Interviewer: The target is a DUF2383 domain-containing protein from Acetobacteraceae, with this sequence: MRRSVTNSENDAYEKMVAGLRHAEEAAEELAMHRSDPMFMQIATNVGQMRERIIRVGHMAAVKRVGMG

The starting minibinder is: MERVREFLREYLSEEELEEFERNPSRKSYLRAVLLALRRAIRIAIVNAEQYIELLKEDFDEDDPENRRILRELEEMVEGMDFTEFFEEVLRRLR

Folding the sequences together gives this model.
Amino acid sequence: MRRSVTNSENDAYEKMVAGLRHAEEAAEELAMHRSDPMFMQIATNVGQMRERIIRVGHMAAVKRVGMG
Amino acid sequence: MERVREFLREYLSEEELEEFERNPSRKSYLRAVLLALRRAIRIAIVNAEQYIELLKEDFDEDDPENRRILRELEEMVEGMDFTEFFEEVLRRLR
């Protein structure tokens, strides 16, 4: 039971990170094809969110497993 | 290019992909990428919300660091609302 909940957390974390990476890559591609600053703004914002999520999510995952 | 085509296949609906393939152009390509990006962001938000809910079930709420982690994640998800931007840019690509 507790192991099932922990596996679900890891799965959700990994899906969250992968989805943000895909979105960042797509936004960067759009920014390369158009000079509208809105595309670069999206890429920057998504990239910053991805970096923060990875850091915070990793800390949360380690803490949840009882290591910290 | 090949990476973007994989992205389109992963995130476009069958109808959107068929529409793009039926009438490919630079404008149609940019529109297709925008639609796929919108869906990718929506999926990322759903996954983040699920992760946050799972953490809430297991975090000790008296731990101030746990509360900070949850607040940062929730604020981040709130900052990912690009609905008005997508509506404006998609309108301009018509």

Designer: All structures and outcomes here are computed, so any statement about binding is a prediction rather than a measurement.

Interviewer: What does the substitution L55→I do in the binder's helix 3?

Designer: Predicted affinity is essentially unchanged, so the starting sequence remains the working design. Leucine only grazes target E9 and A60, and the similarly greasy isoleucine grazes those and R64.

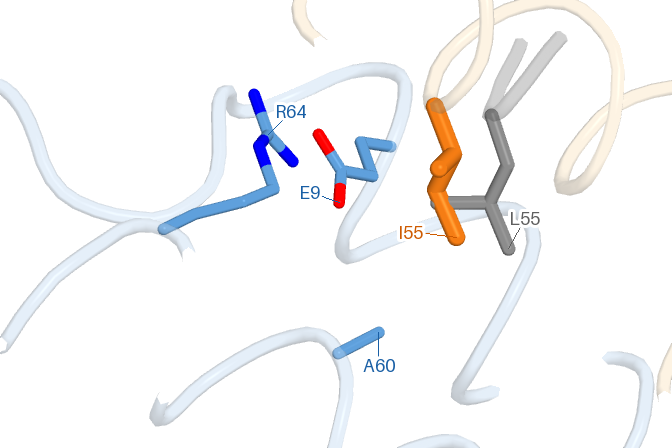
L55→I near target E9, A60 and R64, with the old side chain gray, the new one orange and target residues blue. In every panel, a dashed line is a polar contact in that particular model; the description keeps to bonds found in a majority of the models.

Interviewer: And Y51→S, in the same helix?

Designer: That candidate ranks lower and is dropped. Tyrosine lies against target A12, Y13 and M16, while serine leaves the binder without a reliable placement. It is probably too small to cover that patch.

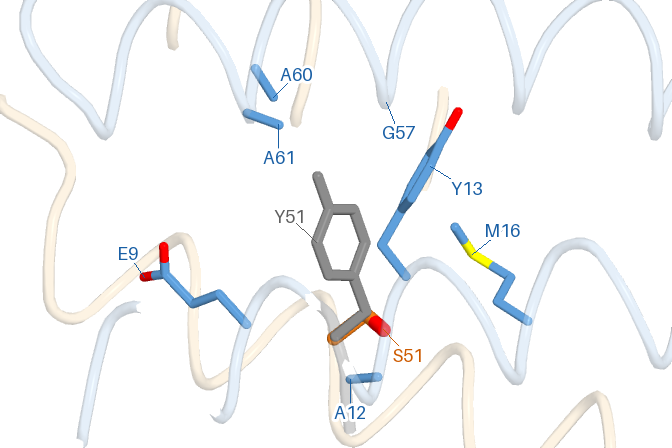
Y51→S laid onto the earlier pose, near target A12, Y13 and M16.

Interviewer: What about A40→S with L55→D?

Designer: Predicted affinity falls sharply, and the complex cannot be modelled with confidence. A40 sits against target A23, where a hydroxyl may fit poorly, and aspartate could bring negative charge near target E9. Either might be responsible, and neither stays.

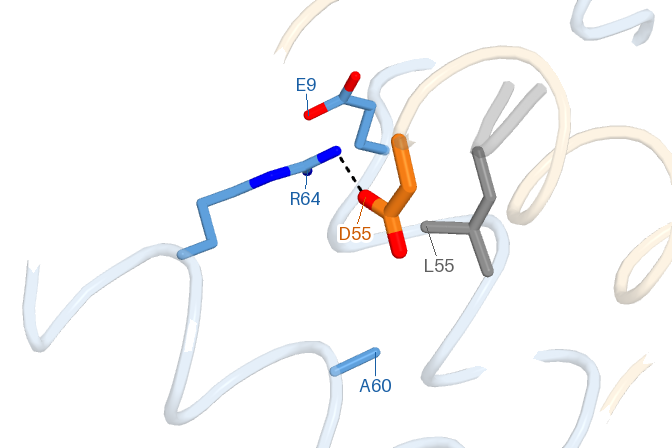
L55→D near target E9, A60 and R64.

Interviewer: How does Y51→P fare together with M76→L, in helix 4?

Designer: It ranks far lower, with no dependable pose, and is discarded. Proline removes the ring that meets target Y13 and M16, and it tends to break helices. That makes it a suspect, though this pair cannot separate the two effects.

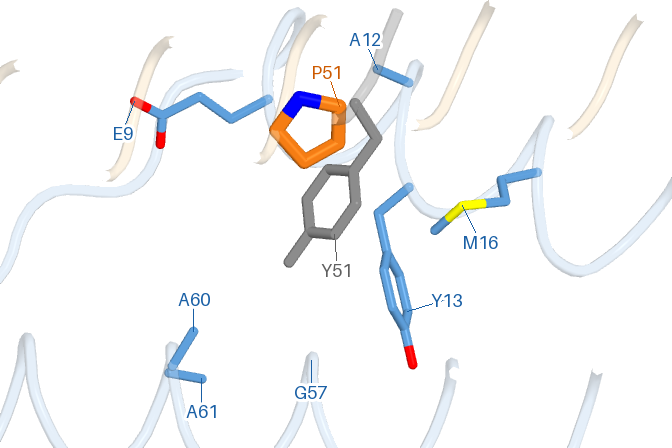
Y51→P near target A12, Y13 and M16.

Interviewer: And M76→L alone?

Designer: Predicted affinity rises, making this the working design and pointing to proline as the earlier problem. Methionine touches target M49, R52 and I53. Leucine keeps the first two, while binder Y51 picks up I53 and binder E72 forms a salt bridge with R52. The less flexible leucine may help its neighbours settle.

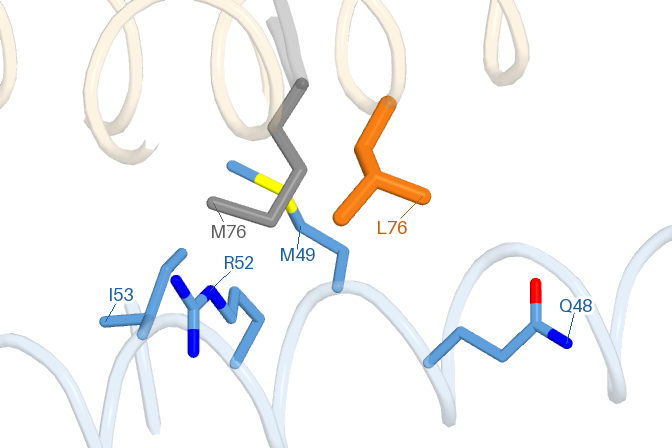
M76→L beside target M49, R52 and I53.

Interviewer: What happens with I41→R in helix 3 and N66→E in helix 4?

Designer: Predicted affinity drops steeply, so both are rejected. I41 lies at the edge of target A23 and I42, and N66 hydrogen-bonds to target K63. No trustworthy pose emerges. Glutamate could suit a lysine, so I suspect arginine's charge in nonpolar surroundings, but that is unproven.

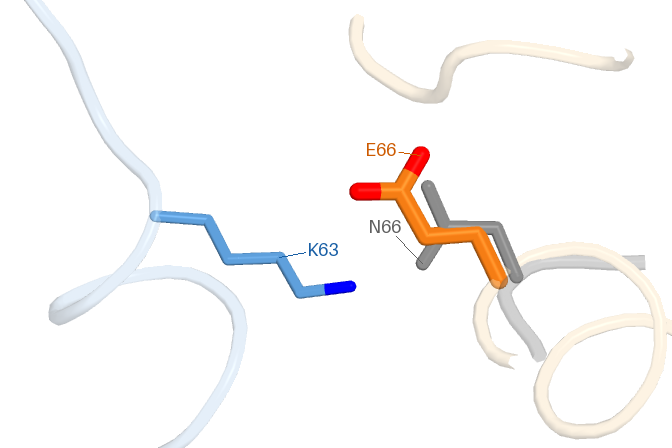
N66→E laid onto the earlier pose, near target K63.

Interviewer: Does binder L30→R, in helix 3, change anything?

Designer: It ranks lower, so leucine stays. Leucine rests against target R34, whereas arginine forms a salt bridge with target D36 and touches F39. The binder shifts, and its Y51 loses target M16 and I53, which may outweigh the new charge pair.

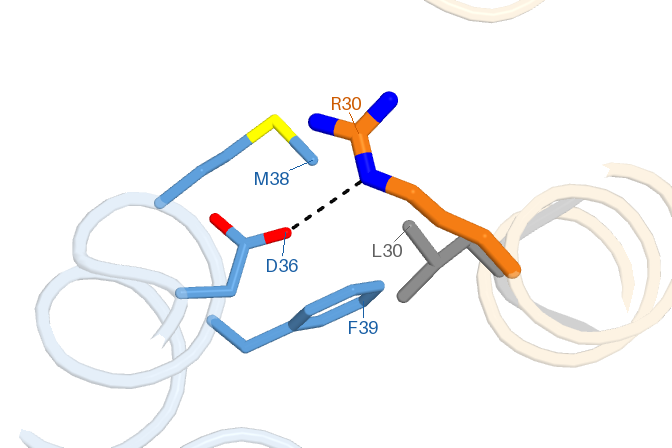
L30→R near target D36, M38 and F39, with the old binder laid onto the new pose.

Interviewer: And L30→Q?

Designer: Predicted affinity falls here too, and we keep leucine. Glutamine only brushes target R34 and F39, and binder helix 4 loses contacts with target V46 and I53. Together, the two candidates suggest this position prefers a nonpolar side chain.

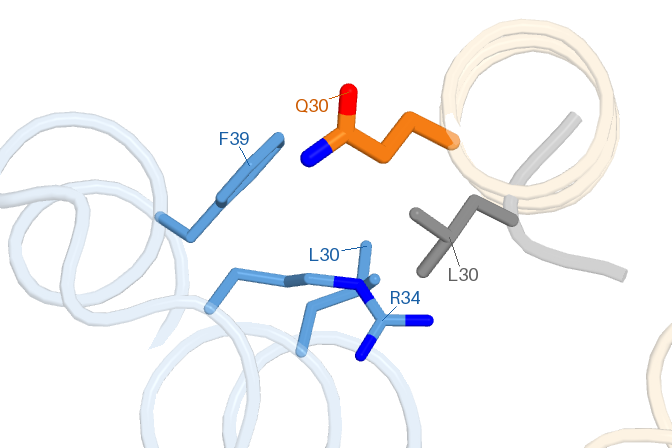
Binder L30→Q near target L30, R34 and F39.

Interviewer: What of F59→M, in a loop, with I69→M in helix 4?

Designer: The ranking holds level, and the working design stands. Neither residue at 59 contacts the target consistently in these models. At 69, methionine keeps target M59 but lets go of V56, apparently a tolerable exchange.

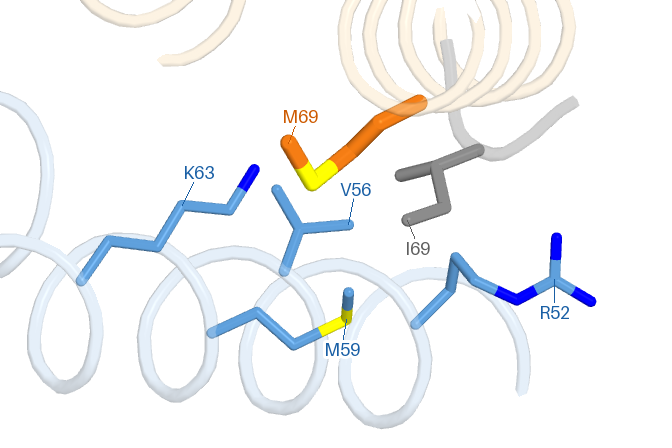
I69→M near target V56 and M59.

Interviewer: Suppose we combine L37→T in helix 3, F59→D and I69→W.

Designer: The trio ranks lower and is set aside. Threonine trades leucine's contacts with target A23 and A27 for A26. Tryptophan loses target M59 and hardly reaches V56, while aspartate finds no lasting partner. Poorer nonpolar packing is plausible, but no single substitution can be blamed.

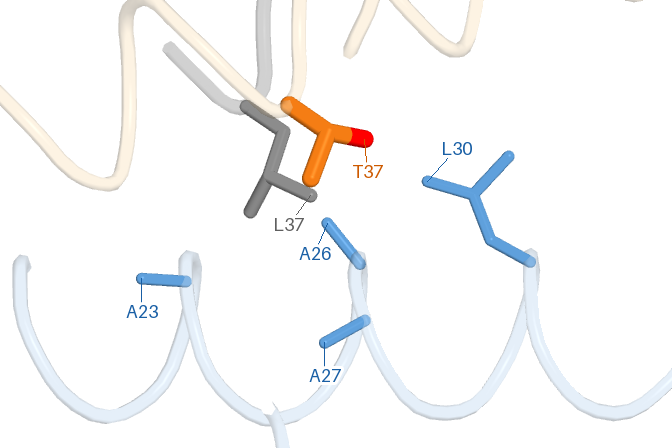
L37→T near target A23, A26 and A27.

Interviewer: How about F85→M, in the loop after helix 4?

Designer: Predicted affinity stays about level, so phenylalanine remains. Its ring covers target D36, M38, F39 and I42. Methionine keeps M38 and I42 and adds Q41, suggesting that another large nonpolar residue can serve here.

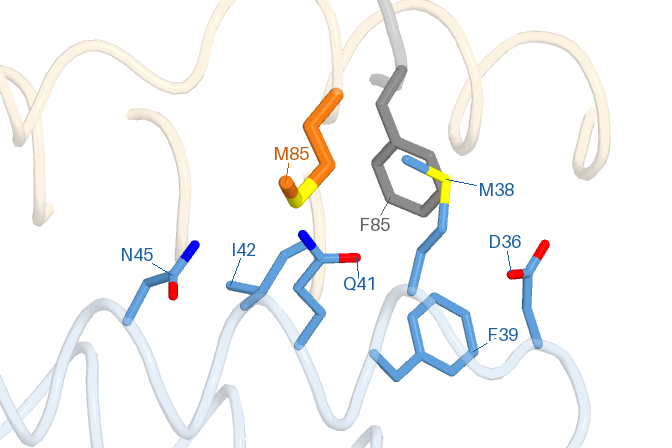
F85→M near target M38, F39, Q41 and I42.

Interviewer: And Y29→I, in helix 3?

Designer: Predicted affinity falls, and tyrosine is retained. It hydrogen-bonds to target E29, which isoleucine's side chain cannot do. Position 29 loses its hold and the binder shifts, so that bond may help position it.

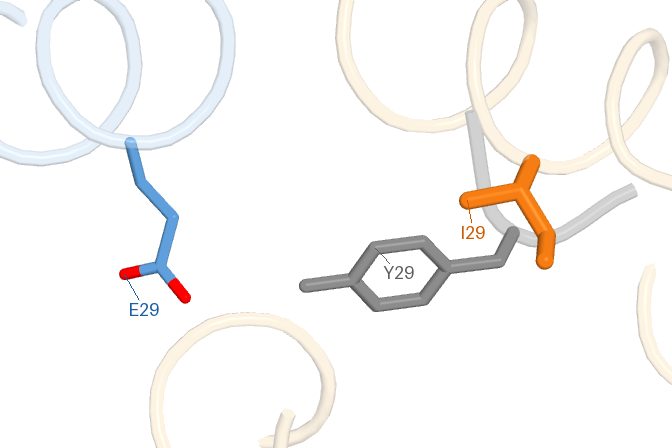
Y29→I near target E29.

Interviewer: What does L34→V do, further along that helix?

Designer: It ranks higher and joins the working design. Both side chains touch target L30 and F39, but now binder L37 reaches F39 too. The smaller valine may make room for its neighbour.

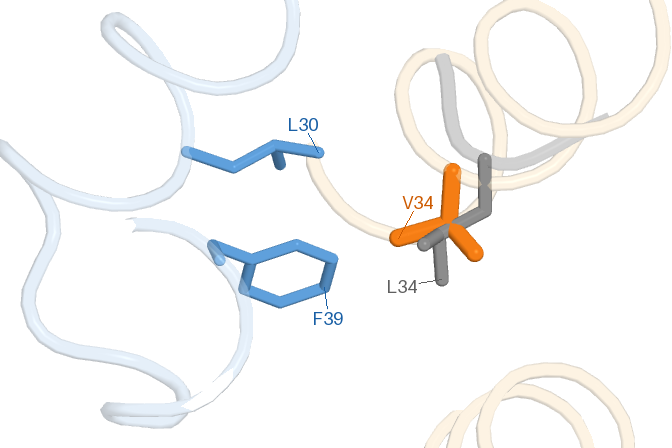
L34→V beside target L30 and F39.

Interviewer: What about L37→A with D81→L, in helix 4?

Designer: This candidate ranks lower, and neither is kept. Leucine at 37 spans target A23, A26, A27 and F39, while alanine scarcely reaches the first two and the binder moves. Position 81 has no consistent contact either way, so lost bulk at 37 is the likelier cause.

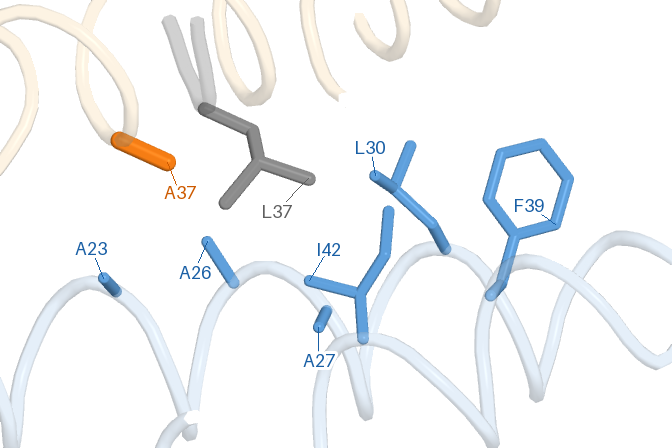
L37→A near target A23, A26, A27 and F39.

Interviewer: And F7→I in helix 1, paired with T83→Y in helix 4?

Designer: Predicted affinity rises, and both carry forward. Position 7 keeps target H22 and swaps A26 for E25. The binder shifts, bringing its V33 onto target A26 and E29, while its V34 and L37 leave F39. Neither residue at 83 makes steady contact here, and the contacts don't show which substitution helps.

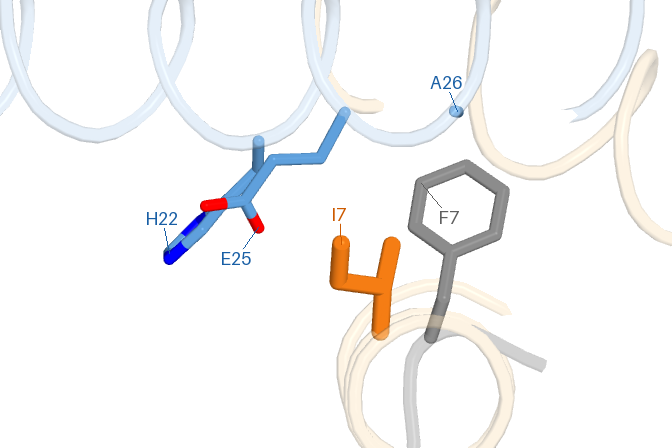
F7→I near target H22, E25 and A26.

Interviewer: What comes of M1→S at the tip, F82→A in helix 4 and L90→Y in helix 5?

Designer: The combination ranks higher and becomes the working design. Alanine gives up phenylalanine's contacts with target I42, N45, V46 and M49, although binder Y83 covers most of that patch in the resulting model. Position 1 still just skims target E29, and 90 has no regular partner. Binder L93 gains target F39 and a backbone hydrogen bond to R34. Helix 5 may seat better, but the credit cannot be divided.

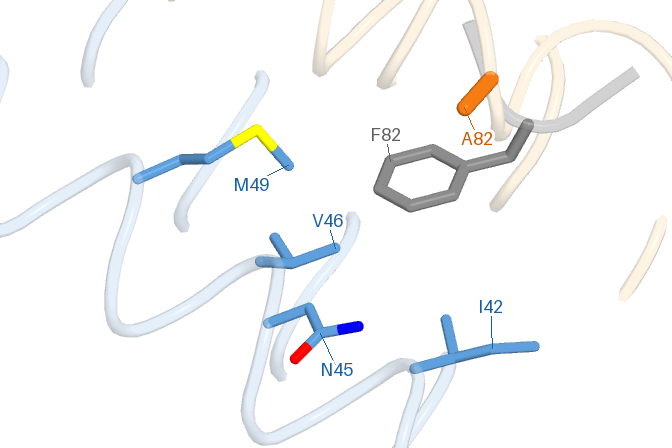
F82→A near target I42, N45, V46 and M49.

Interviewer: How does Y51→Q do alongside the loop substitution D63→Y?

Designer: Predicted affinity falls a long way, leaving no convincing pose, so both go. The pair removes the ring against target E9, Y13 and M16, and the aspartate that forms a salt bridge with target K63. Either loss could matter, though the serine candidate already suggests that 51 is sensitive.

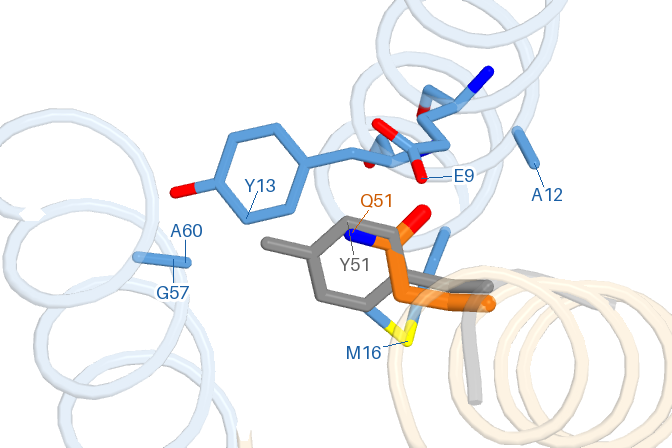
Y51→Q near target E9, Y13 and M16.

Interviewer: And R26→K and Y29→N in helix 3, with L93→D in helix 5?

Designer: They rank lower and are not adopted. Lysine, like arginine, only grazes target H33. Asparagine loses the hydrogen bond to target E29, probably being too short, and aspartate loses target R34 and F39. Both losses may contribute.

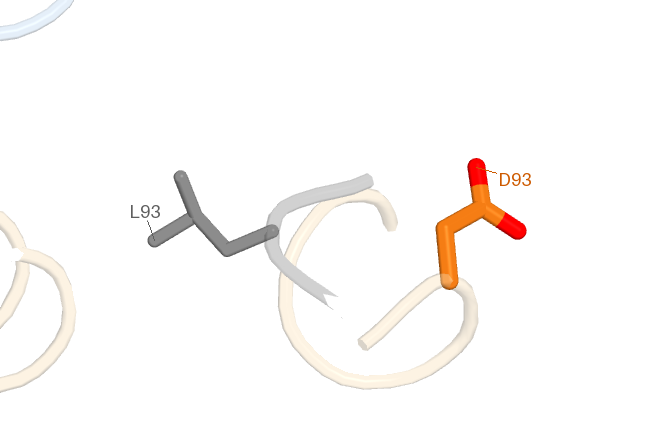
L93→D with the old binder laid onto the new pose, and no target residue close enough to draw.

Interviewer: Which design is best overall?

Designer: The one carrying M1→S, F7→I, L34→V, M76→L, F82→A, T83→Y and L90→Y. It ranks far higher than the start, with a confidently predicted interface: SERVREILREYLSEEELEEFERNPSRKSYLRAVVLALRRAIRIAIVNAEQYIELLKEDFDEDDPENRRILRELEELVEGMDAYEFFEEVYRRLR

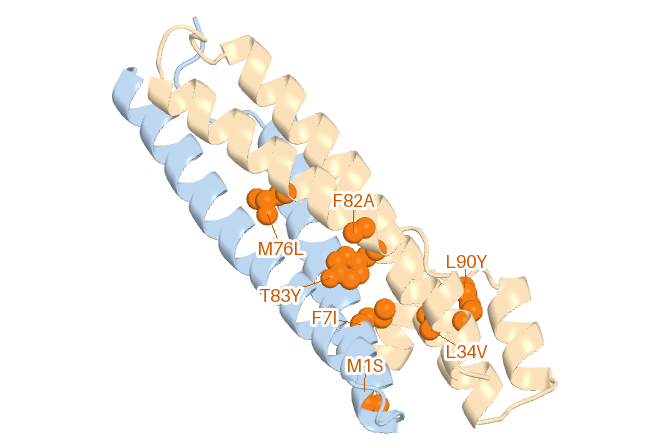
The whole final complex, with the target pale blue, the binder pale orange and side chains that differ from the start as orange spheres.

Interviewer: So what does this target want from a binder?

Designer: The predictions favor a mostly nonpolar helix 3 laid along the target. That means tyrosine at binder 51 against target Y13 and M16, leucine at 37 over target A23, A26 and A27, and leucine at 30 beside target R34. Valine is preferred to leucine at 34.

On helix 4, they favor leucine at 76 against target M49 and R52. The best model also places binder Y83 on target I42 and N45, and binder L93 on target F39, though neither is tested alone.

Among polar contacts, binder Y29's hydrogen bond to target E29 has the clearest support. Salt bridges from binder D63, E72 and R92 to target K63, R52 and D36 complete the modelled interface.

The predictions argue against small or helix-breaking residues at 51, polar ones at 30 and losing tyrosine at 29. Less certainly, since the evidence comes from combinations, avoid shrinking 37 or putting charge at 41 or 55. A new salt bridge need not raise predicted affinity if it comes at the cost of packing elsewhere.